Engineer: The target is a bacterial glutaredoxin: MSQPEITIYSTLVCPYCVAAKNFLKSKNLEWKEIRIDLDPAEREKMMARAKRTSVPQIFVGDVHVGGYDDMMALHREGKFEPLLAGSKE

The starting antibody Fv, numbered sequentially along each chain, is: VH: EVQLVQSGAEVKKPGSSVKVSCKASGYTFTDYAIHWVRQAPGQGLEWIGEIDPNDGYTKYNQKFKDRATLTVDKSTSTAYMELSSLRSEDTAVYYCARFKSYYDPDEKDVWGQGTLVTVSS VL: DIQMTQSPSSVSASVGDRVTITCKASQSIIGVLAWYQQKPGKSPKLLIYKAGGLESGVPSRFSDSGSGTDFTLTISSLQPEDFATYFCQQEGESSYTFGGGTKVEIK

Predicted structure:
Amino acid sequence: MSQPEITIYSTLVCPYCVAAKNFLKSKNLEWKEIRIDLDPAEREKMMARAKRTSVPQIFVGDVHVGGYDDMMALHREGKFEPLLAGSKE
Amino acid sequence: EVQLVQSGAEVKKPGSSVKVSCKASGYTFTDYAIHWVRQAPGQGLEWIGEIDPNDGYTKYNQKFKDRATLTVDKSTSTAYMELSSLRSEDTAVYYCARFKSYYDPDEKDVWGQGTLVTVSS
Amino acid sequence: DIQMTQSPSSVSASVGDRVTITCKASQSIIGVLAWYQQKPGKSPKLLIYKAGGLESGVPSRFSDSGSGTDFTLTISSLQPEDFATYFCQQEGESSYTFGGGTKVEIK
């Protein structure tokens, strides 16, 4: 089964973005990285999708996971991995 | 010019609440979170929490989460911090701030002028 | 949550002295450690944002170092305008923690 696309909104200098990517790499997961510091239109899209102004912002498909701390909380609760199974319809 | 202008000093009795306002100008209010920090007389800085103005999403210092409420009014570009069940140790200057963002490395941090809240019996 | 222990709490120094202030984190930090200056009756002012270096308009006599848990602010040659209180700040994703402050006073 193909996984949903994981998207990370990031900037060049972002320690928590690095931490998020390292976690995904440790799980052999791939992601799409969107640099909002290189593209103001992508920053506007991030803020509209996430309702947040900060990075990282992590999506699994269309599901907003949140930042690094949010992703790690979901992982500790066993709730991150089910998102990778895709949508239920 | 980017500014954060706070409401005036308050004198409160123990057990009451205070609500401090912070009006932003000179930038797009919804682009940046607003942080609240306090400083007791002669003491250090203590982070209370932050609010994202897009949908009012908040994060709190665990110490304050049961007594502090952060809100925004996007139509007036104003952030609010309410602290309930006041005690004498809540006497402090309360600041709102827009911290530096990684989005624009040339941006500076911006702080309000501070609001003295005095809690006395 | 991460606690920041800042030392010394105060230092008496003369113009031209080298001043060193340290902050120690209770555990290794992921985020940035920043340094603020506060003069009496004024709001804090960001001096150094480690990832970005010195803030615009901050003199080169201010520098920082450290990683993991141990961090230092150095003023290489103290000037009259540098007499102030200095704070470190640990910038977490879910919380922020300040050090207790270091007051730099005229000897």

Analyst: All structures and effects of edits discussed here are computed predictions, not measurements.

Engineer: With H: and L: marking the binder's chains and target residues unprefixed, the first design has H:Tyr103 to Trp, L:Ala51 to Val and L:Glu91 to Trp. H:Tyr103 rests against Ile36, Asp37 and Arg43, L:Glu91 grazes Tyr16, and L:Ala51 has no steady contact. Would this bind any differently?

Analyst: Essentially no differently, by prediction, so the start remains our reference. H:Trp103 keeps Ile36 and Arg43, the light-chain edits add no contacts, and H:Asp31 gains a salt bridge to Arg43. One aromatic ring seems to substitute for another.

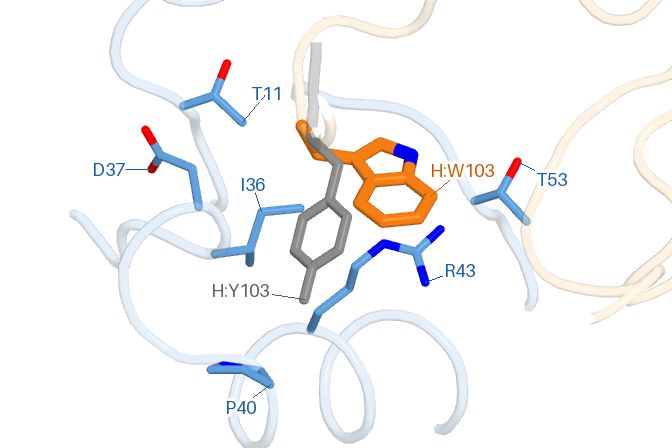
H:Tyr103 to Trp near Ile36, Asp37 and Arg43, with the old side chain gray, the new one orange and target residues blue. Only one of the repeated predictions is pictured each time, with dashes for its possible hydrogen bonds; the text follows the consensus of the predictions, so the two can differ.

Engineer: Next come H:Asp52 to Tyr, H:Asn54 to Tyr and L:Ile30 to Leu. H:Asp52 touches Arg52 and hydrogen-bonds to Thr53, H:Asn54 meets Lys51, and L:Ile30 covers Pro15, Tyr16 and Tyr68. What happens to the bound state?

Analyst: It is predicted to be greatly destabilised, with no reliable placement of the binder. Two bulky rings may disrupt the close polar fit around Thr53, though the three edits cannot be separated.

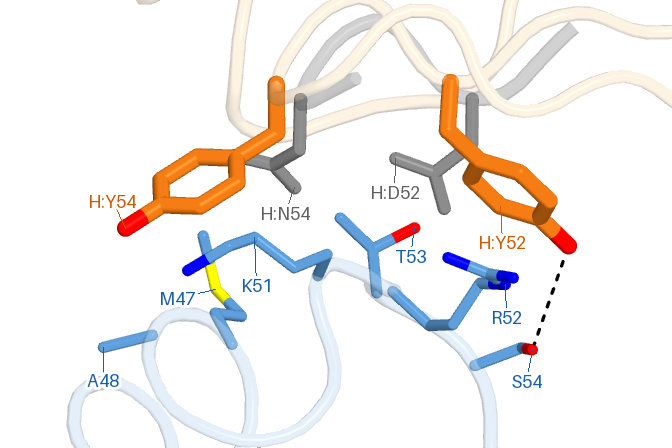
H:Asp52 to Tyr and H:Asn54 to Tyr near Lys51, Arg52 and Thr53.

Engineer: L:Gly31 only brushes Pro15 and Tyr16. Good or bad for binding: L:Gly31 to Ile?

Analyst: Very bad, in the prediction, and no convincing complex forms. Glycine has no side chain, so there may be no room here for a large one.

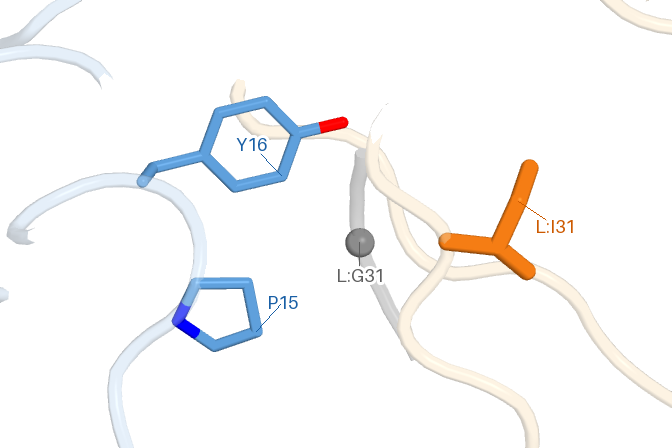
L:Gly31 to Ile beside Pro15 and Tyr16.

Engineer: Rate H:Asp31 to Ser, H:Tyr32 to Met and L:Gly31 to Lys. H:Asp31 hydrogen-bonds through its backbone to Arg43 and sits near the like-charged Glu44. H:Tyr32 skims Arg43 and Thr53, as the glycine does Pro15 and Tyr16.

Analyst: Very harmful, according to the model. H:Ser31 keeps the backbone bond and H:Met32 grazes Thr53. L:Lys31 brushes Pro15, which L:Ile30 loses, while L:Val32 and L:Glu91 engage Tyr16. That rearrangement again suggests crowding at the glycine's position.

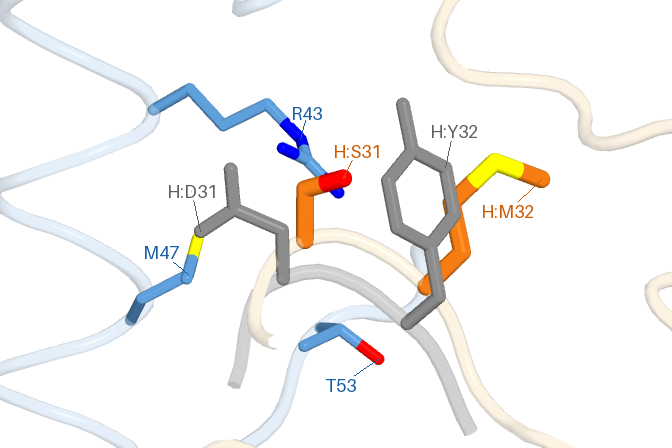
H:Asp31 to Ser and H:Tyr32 to Met near Arg43, Met47 and Thr53.

Engineer: Classify H:Ala33 to Ser, H:Asp52 to Gln and H:Tyr102 to Met. The alanine just reaches Thr53, the aspartate bonds to Thr53's backbone and side chain, and the tyrosine lies on Val13 and Pro15.

Analyst: Affinity-reducing, as modelled. H:Ser33 changes little, H:Gln52 retains only the bond to Thr53's backbone, and H:Met102 lies on Pro15 and Tyr16. H:Tyr103 shifts toward Ser54 and Val55. The looser hold on Thr53 may contribute.

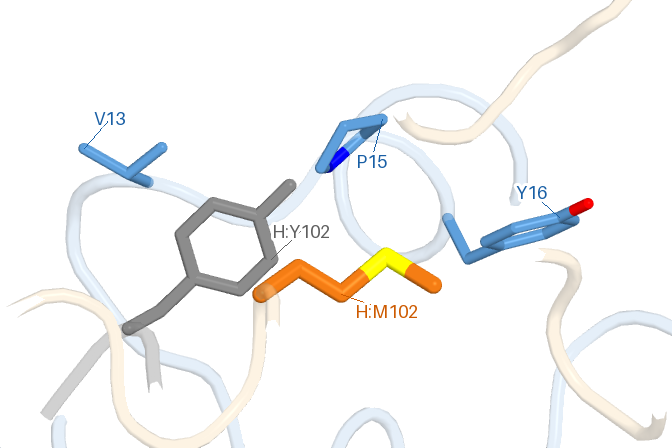
H:Tyr102 to Met near Val13, Pro15 and Tyr16, with the old binder overlaid on the new pose.

Engineer: Should I prioritize H:Tyr103 to Arg, L:Glu91 to Arg and L:Glu93 to Gly? H:Tyr103 meets Ile36, Asp37 and Arg43, and L:Glu91 skims Tyr16. L:Glu93 lies along Tyr16 and Gly67 and bonds to the backbone of Tyr68 and Asp69.

Analyst: No, predicted binding falls sharply, and the binder's position becomes uncertain. Glycine cannot replace glutamate's side-chain contacts, and an arginine near Arg43 could add repulsion.

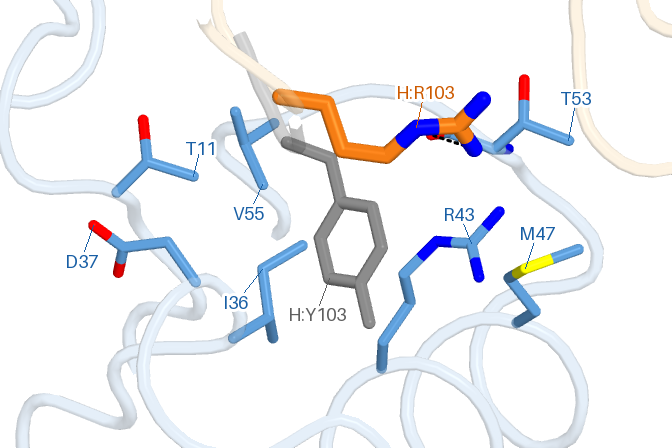
H:Tyr103 to Arg near Ile36, Asp37 and Arg43.

Engineer: Would L:Ile30 to His, at the contact with Pro15, Tyr16 and Tyr68, change binding?

Analyst: Yes, it is expected to be much weaker. Histidine keeps only Pro15, and new H:Tyr103 contacts with Thr11 and Thr53 do not compensate. A polar ring probably suits this hydrophobic patch poorly.

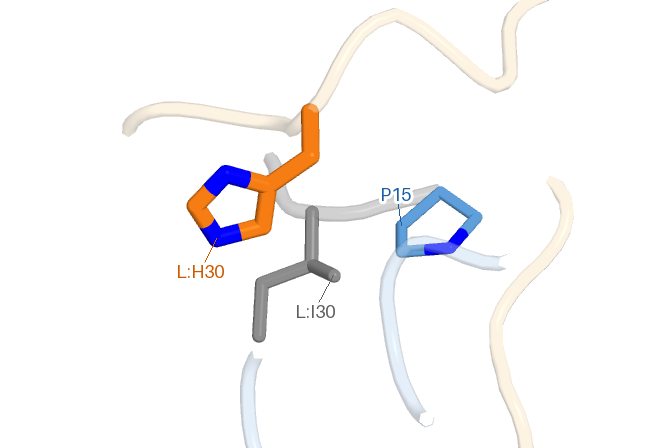
L:Ile30 to His beside Pro15, with the old binder overlaid on the new pose.

Engineer: How do H:Asp31 to Tyr, L:Gly31 to Phe and L:Gly92 to Leu affect the bound state? The aspartate sits by Arg43 and Glu44, and both glycines graze Tyr16.

Analyst: The computed complex is severely destabilised, leaving no trustworthy contacts to inspect. Bulk replacing the glycines could obstruct Tyr16, but this design isolates no single edit.

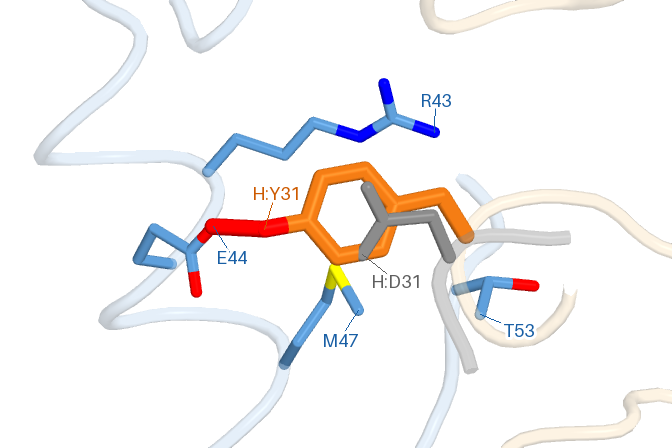
H:Asp31 to Tyr near Arg43, Glu44 and Met47.

Engineer: Good or bad: H:Tyr57 to Gln, L:Glu91 to Tyr and L:Glu93 to Leu? H:Tyr57 leans on Arg52, L:Glu91 brushes Tyr16, and L:Glu93 holds the backbone of Tyr68 and Asp69.

Analyst: Very bad for predicted binding, with no dependable pose. Leucine, like glycine, lacks a hydrogen-bonding side chain, which may matter at L:93. Losing the ring against Arg52 could also hurt.

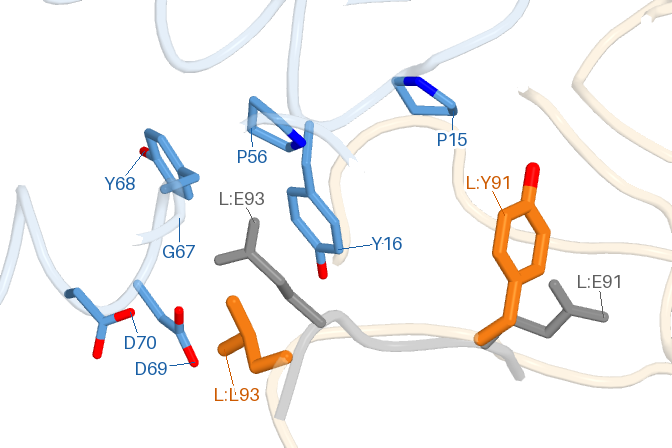
L:Glu93 to Leu and L:Glu91 to Tyr near Tyr16, Tyr68 and Asp69.

Engineer: Rate H:Asp31 to Tyr alone, replacing the acid that bonds to Arg43 and neighbours Glu44.

Analyst: Beneficial, the prediction says, and it becomes the reference. H:Tyr31 hydrogen-bonds to Glu44 and rests on Met47, plausibly turning repulsion into attraction. H:Asn54 and H:Tyr102 gain bonds to the backbone of Met47 and Val55 respectively, while H:Tyr103 leaves Ile36 and Arg43. This points to the glycine replacements as the earlier problem.

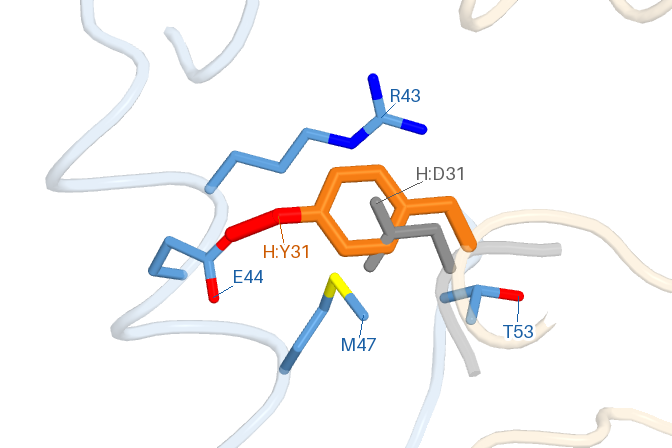
H:Asp31 to Tyr among Arg43, Glu44, Met47 and Thr53.

Engineer: In this reference, L:Ile30 touches Pro15, Tyr16, Ala19 and Tyr68. How would you classify L:Ile30 to Leu?

Analyst: As reducing predicted affinity. Leucine keeps only Tyr16. It is similarly hydrophobic but branches farther from the backbone, so shape appears to matter here.

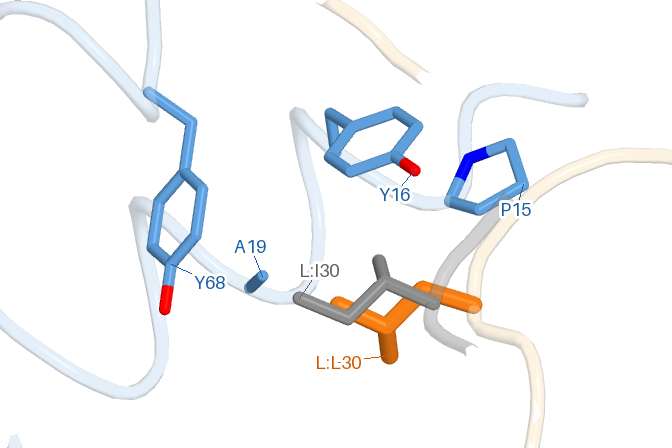
L:Ile30 to Leu near Pro15, Tyr16, Ala19 and Tyr68.

Engineer: Should I prioritize H:Tyr32 to Arg, H:Tyr102 to His and L:Ser94 to Asp? H:Tyr32 skims Arg43 and Thr53, H:Tyr102 spans Val13 through Tyr16 and bonds to Val55, and L:Ser94 hydrogen-bonds to Asp69.

Analyst: No, modelled binding falls. H:Arg32 sits near Arg43 and L:Asp94 near Asp69, both probably repulsive pairings. H:His102 shifts to Thr11 and Val13, giving up Cys14, Pro15 and Tyr16.

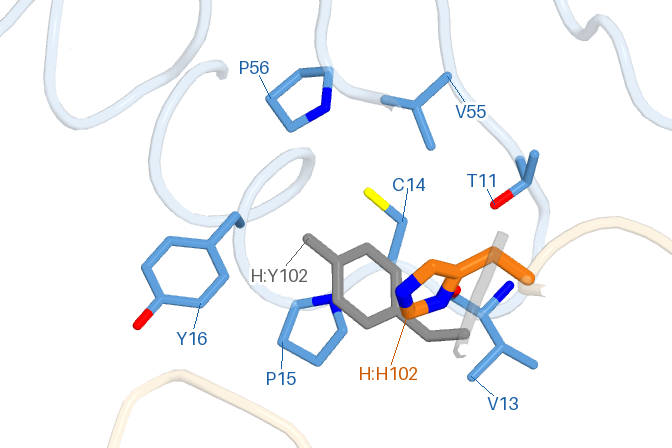
H:Tyr102 to His near Thr11, Val13, Pro15 and Val55.

Engineer: Would H:Tyr31 to Phe, L:Ile30 to Phe and L:Glu91 to Ser bind differently from the reference? H:Tyr31 engages Glu44 and Met47, L:Ile30 covers the patch around Pro15, and L:Glu91 grazes Tyr16.

Analyst: Yes, far more weakly, by prediction. H:Phe31 contacts Arg43 and Met47 but lacks the hydroxyl for Glu44, and L:Ser91 still grazes Tyr16. L:Phe30 keeps isoleucine's partners, yet H:Tyr102 loses Cys14, Pro15 and Tyr16. The missing bond or displacement by the larger ring could be responsible.

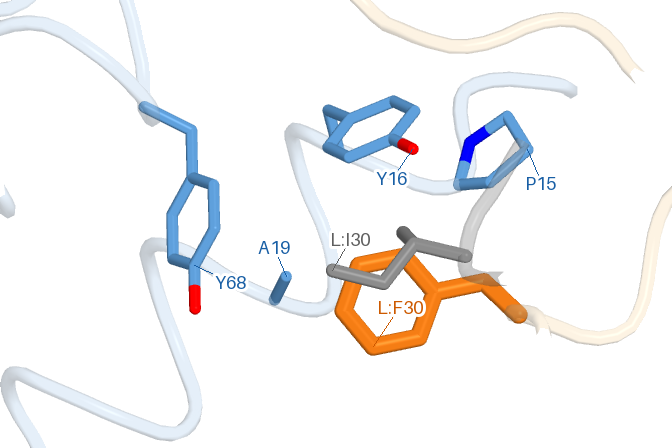
L:Ile30 to Phe near Pro15, Tyr16, Ala19 and Tyr68.

Engineer: What do H:Phe99 to Leu, H:Tyr103 to His and H:Asp104 to Tyr do to the bound state? H:Phe99 has no lasting contact, H:Tyr103 now rests on Ser54 and Val55, and H:Asp104 forms a salt bridge with Arg43.

Analyst: They are predicted to stabilise it, and all three join the reference. H:His103 adds a bond to Val55's backbone as H:Tyr102 trades that bond for one to Thr11. H:Tyr104 touches and hydrogen-bonds to Thr53, while H:Leu99 stays off the target. A closer fit along this target loop may outweigh the lost salt bridge.

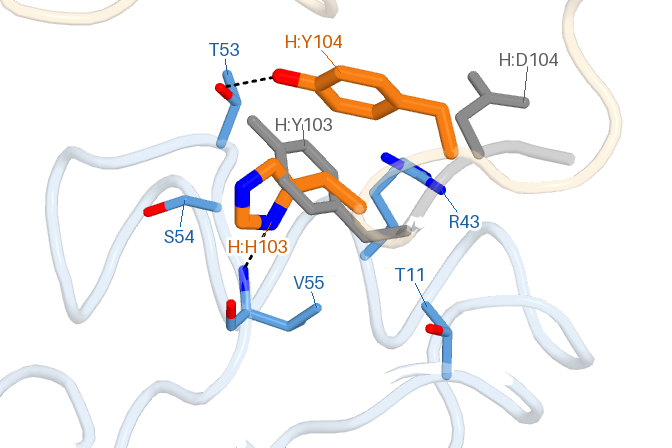
H:Tyr103 to His and H:Asp104 to Tyr near Arg43, Thr53, Ser54 and Val55.

Engineer: Good or bad: H:Asn54 to Gln, H:Asp109 to Glu and L:Ser94 to Asn? H:Asn54 bonds to the backbone of Met47 and Lys51, H:Asp109 has no steady partner on the target, and L:Ser94 bonds to Asp69.

Analyst: Good, as computed, and all three carry forward. H:Gln54 loses those bonds but lies against Met47, Lys51 and Arg52, and H:Pro53 meets Thr53. L:Asn94 keeps the Asp69 bond, and H:Glu109 adds no contact. Broader packing may help, though the contacts do not clearly explain the gain.

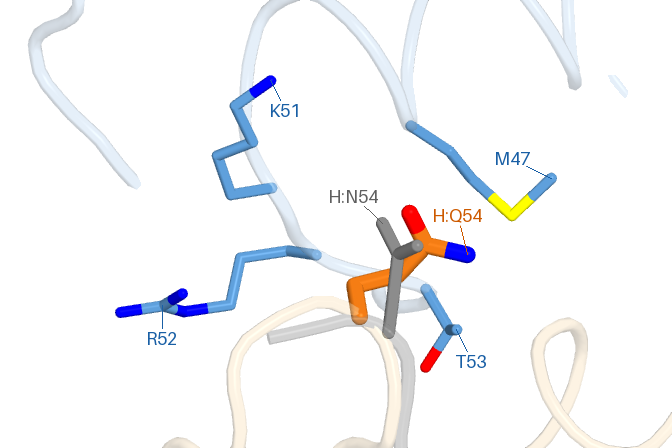
H:Asn54 to Gln near Met47, Lys51 and Arg52.

Engineer: H:Tyr32 now rests against Arg43. Rate H:Tyr32 to Asn.

Analyst: Most likely neutral, going by the prediction, so the reference stands. H:Asn32 only brushes Arg43 and Thr53, but H:Glu107 gains a salt bridge to Arg43, perhaps offsetting the lost packing.

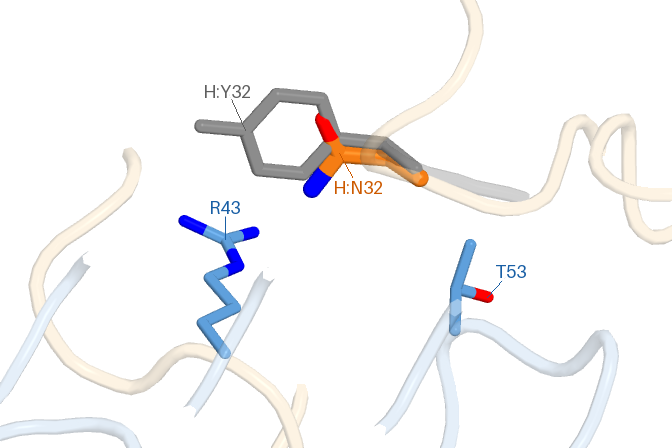
H:Tyr32 to Asn near Arg43 and Thr53.

Engineer: Which design is best overall?

Analyst: The one combining H:Asp31 to Tyr, H:Asn54 to Gln, H:Phe99 to Leu, H:Tyr103 to His, H:Asp104 to Tyr, H:Asp109 to Glu and L:Ser94 to Asn. It is predicted to bind far better than the start, with a confidently modelled interface: VH: EVQLVQSGAEVKKPGSSVKVSCKASGYTFTYYAIHWVRQAPGQGLEWIGEIDPQDGYTKYNQKFKDRATLTVDKSTSTAYMELSSLRSEDTAVYYCARLKSYHYPDEKEVWGQGTLVTVSS VL: DIQMTQSPSSVSASVGDRVTITCKASQSIIGVLAWYQQKPGKSPKLLIYKAGGLESGVPSRFSDSGSGTDFTLTISSLQPEDFATYFCQQEGENSYTFGGGTKVEIK

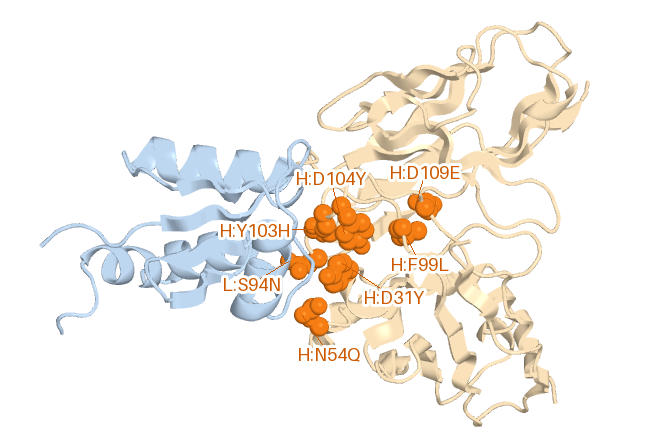
The final complex, with the target pale blue, the binder pale orange and side chains that differ from the start as orange spheres.

Engineer: What does this target want from a binder?

Analyst: The predictions most directly favor tyrosine at H:31, offering a ring to Met47 and a hydroxyl to Glu44, isoleucine at L:30 against Pro15, Tyr16 and Tyr68, and tiny glycine at L:31.

On the less direct evidence of combined edits, they favor hydrogen bonds to exposed target backbone: H:Asp52 to Thr53, H:His103 to Val55, and L:Glu93 to Tyr68 and Asp69, despite the neighbouring like charge. Around these, they keep aromatic H:Tyr102 over Val13 through Tyr16, H:Gln54, H:Asp55 and H:Tyr57 around Lys51 and Arg52, and a neutral polar residue at L:94 for Asp69.

They disfavor bulk at L:31, reshaping L:Ile30 even to leucine, and, more tentatively, replacing H:Asp52 or L:Glu93 or placing uncompensated like charges beside Arg43, Glu44 or Asp69.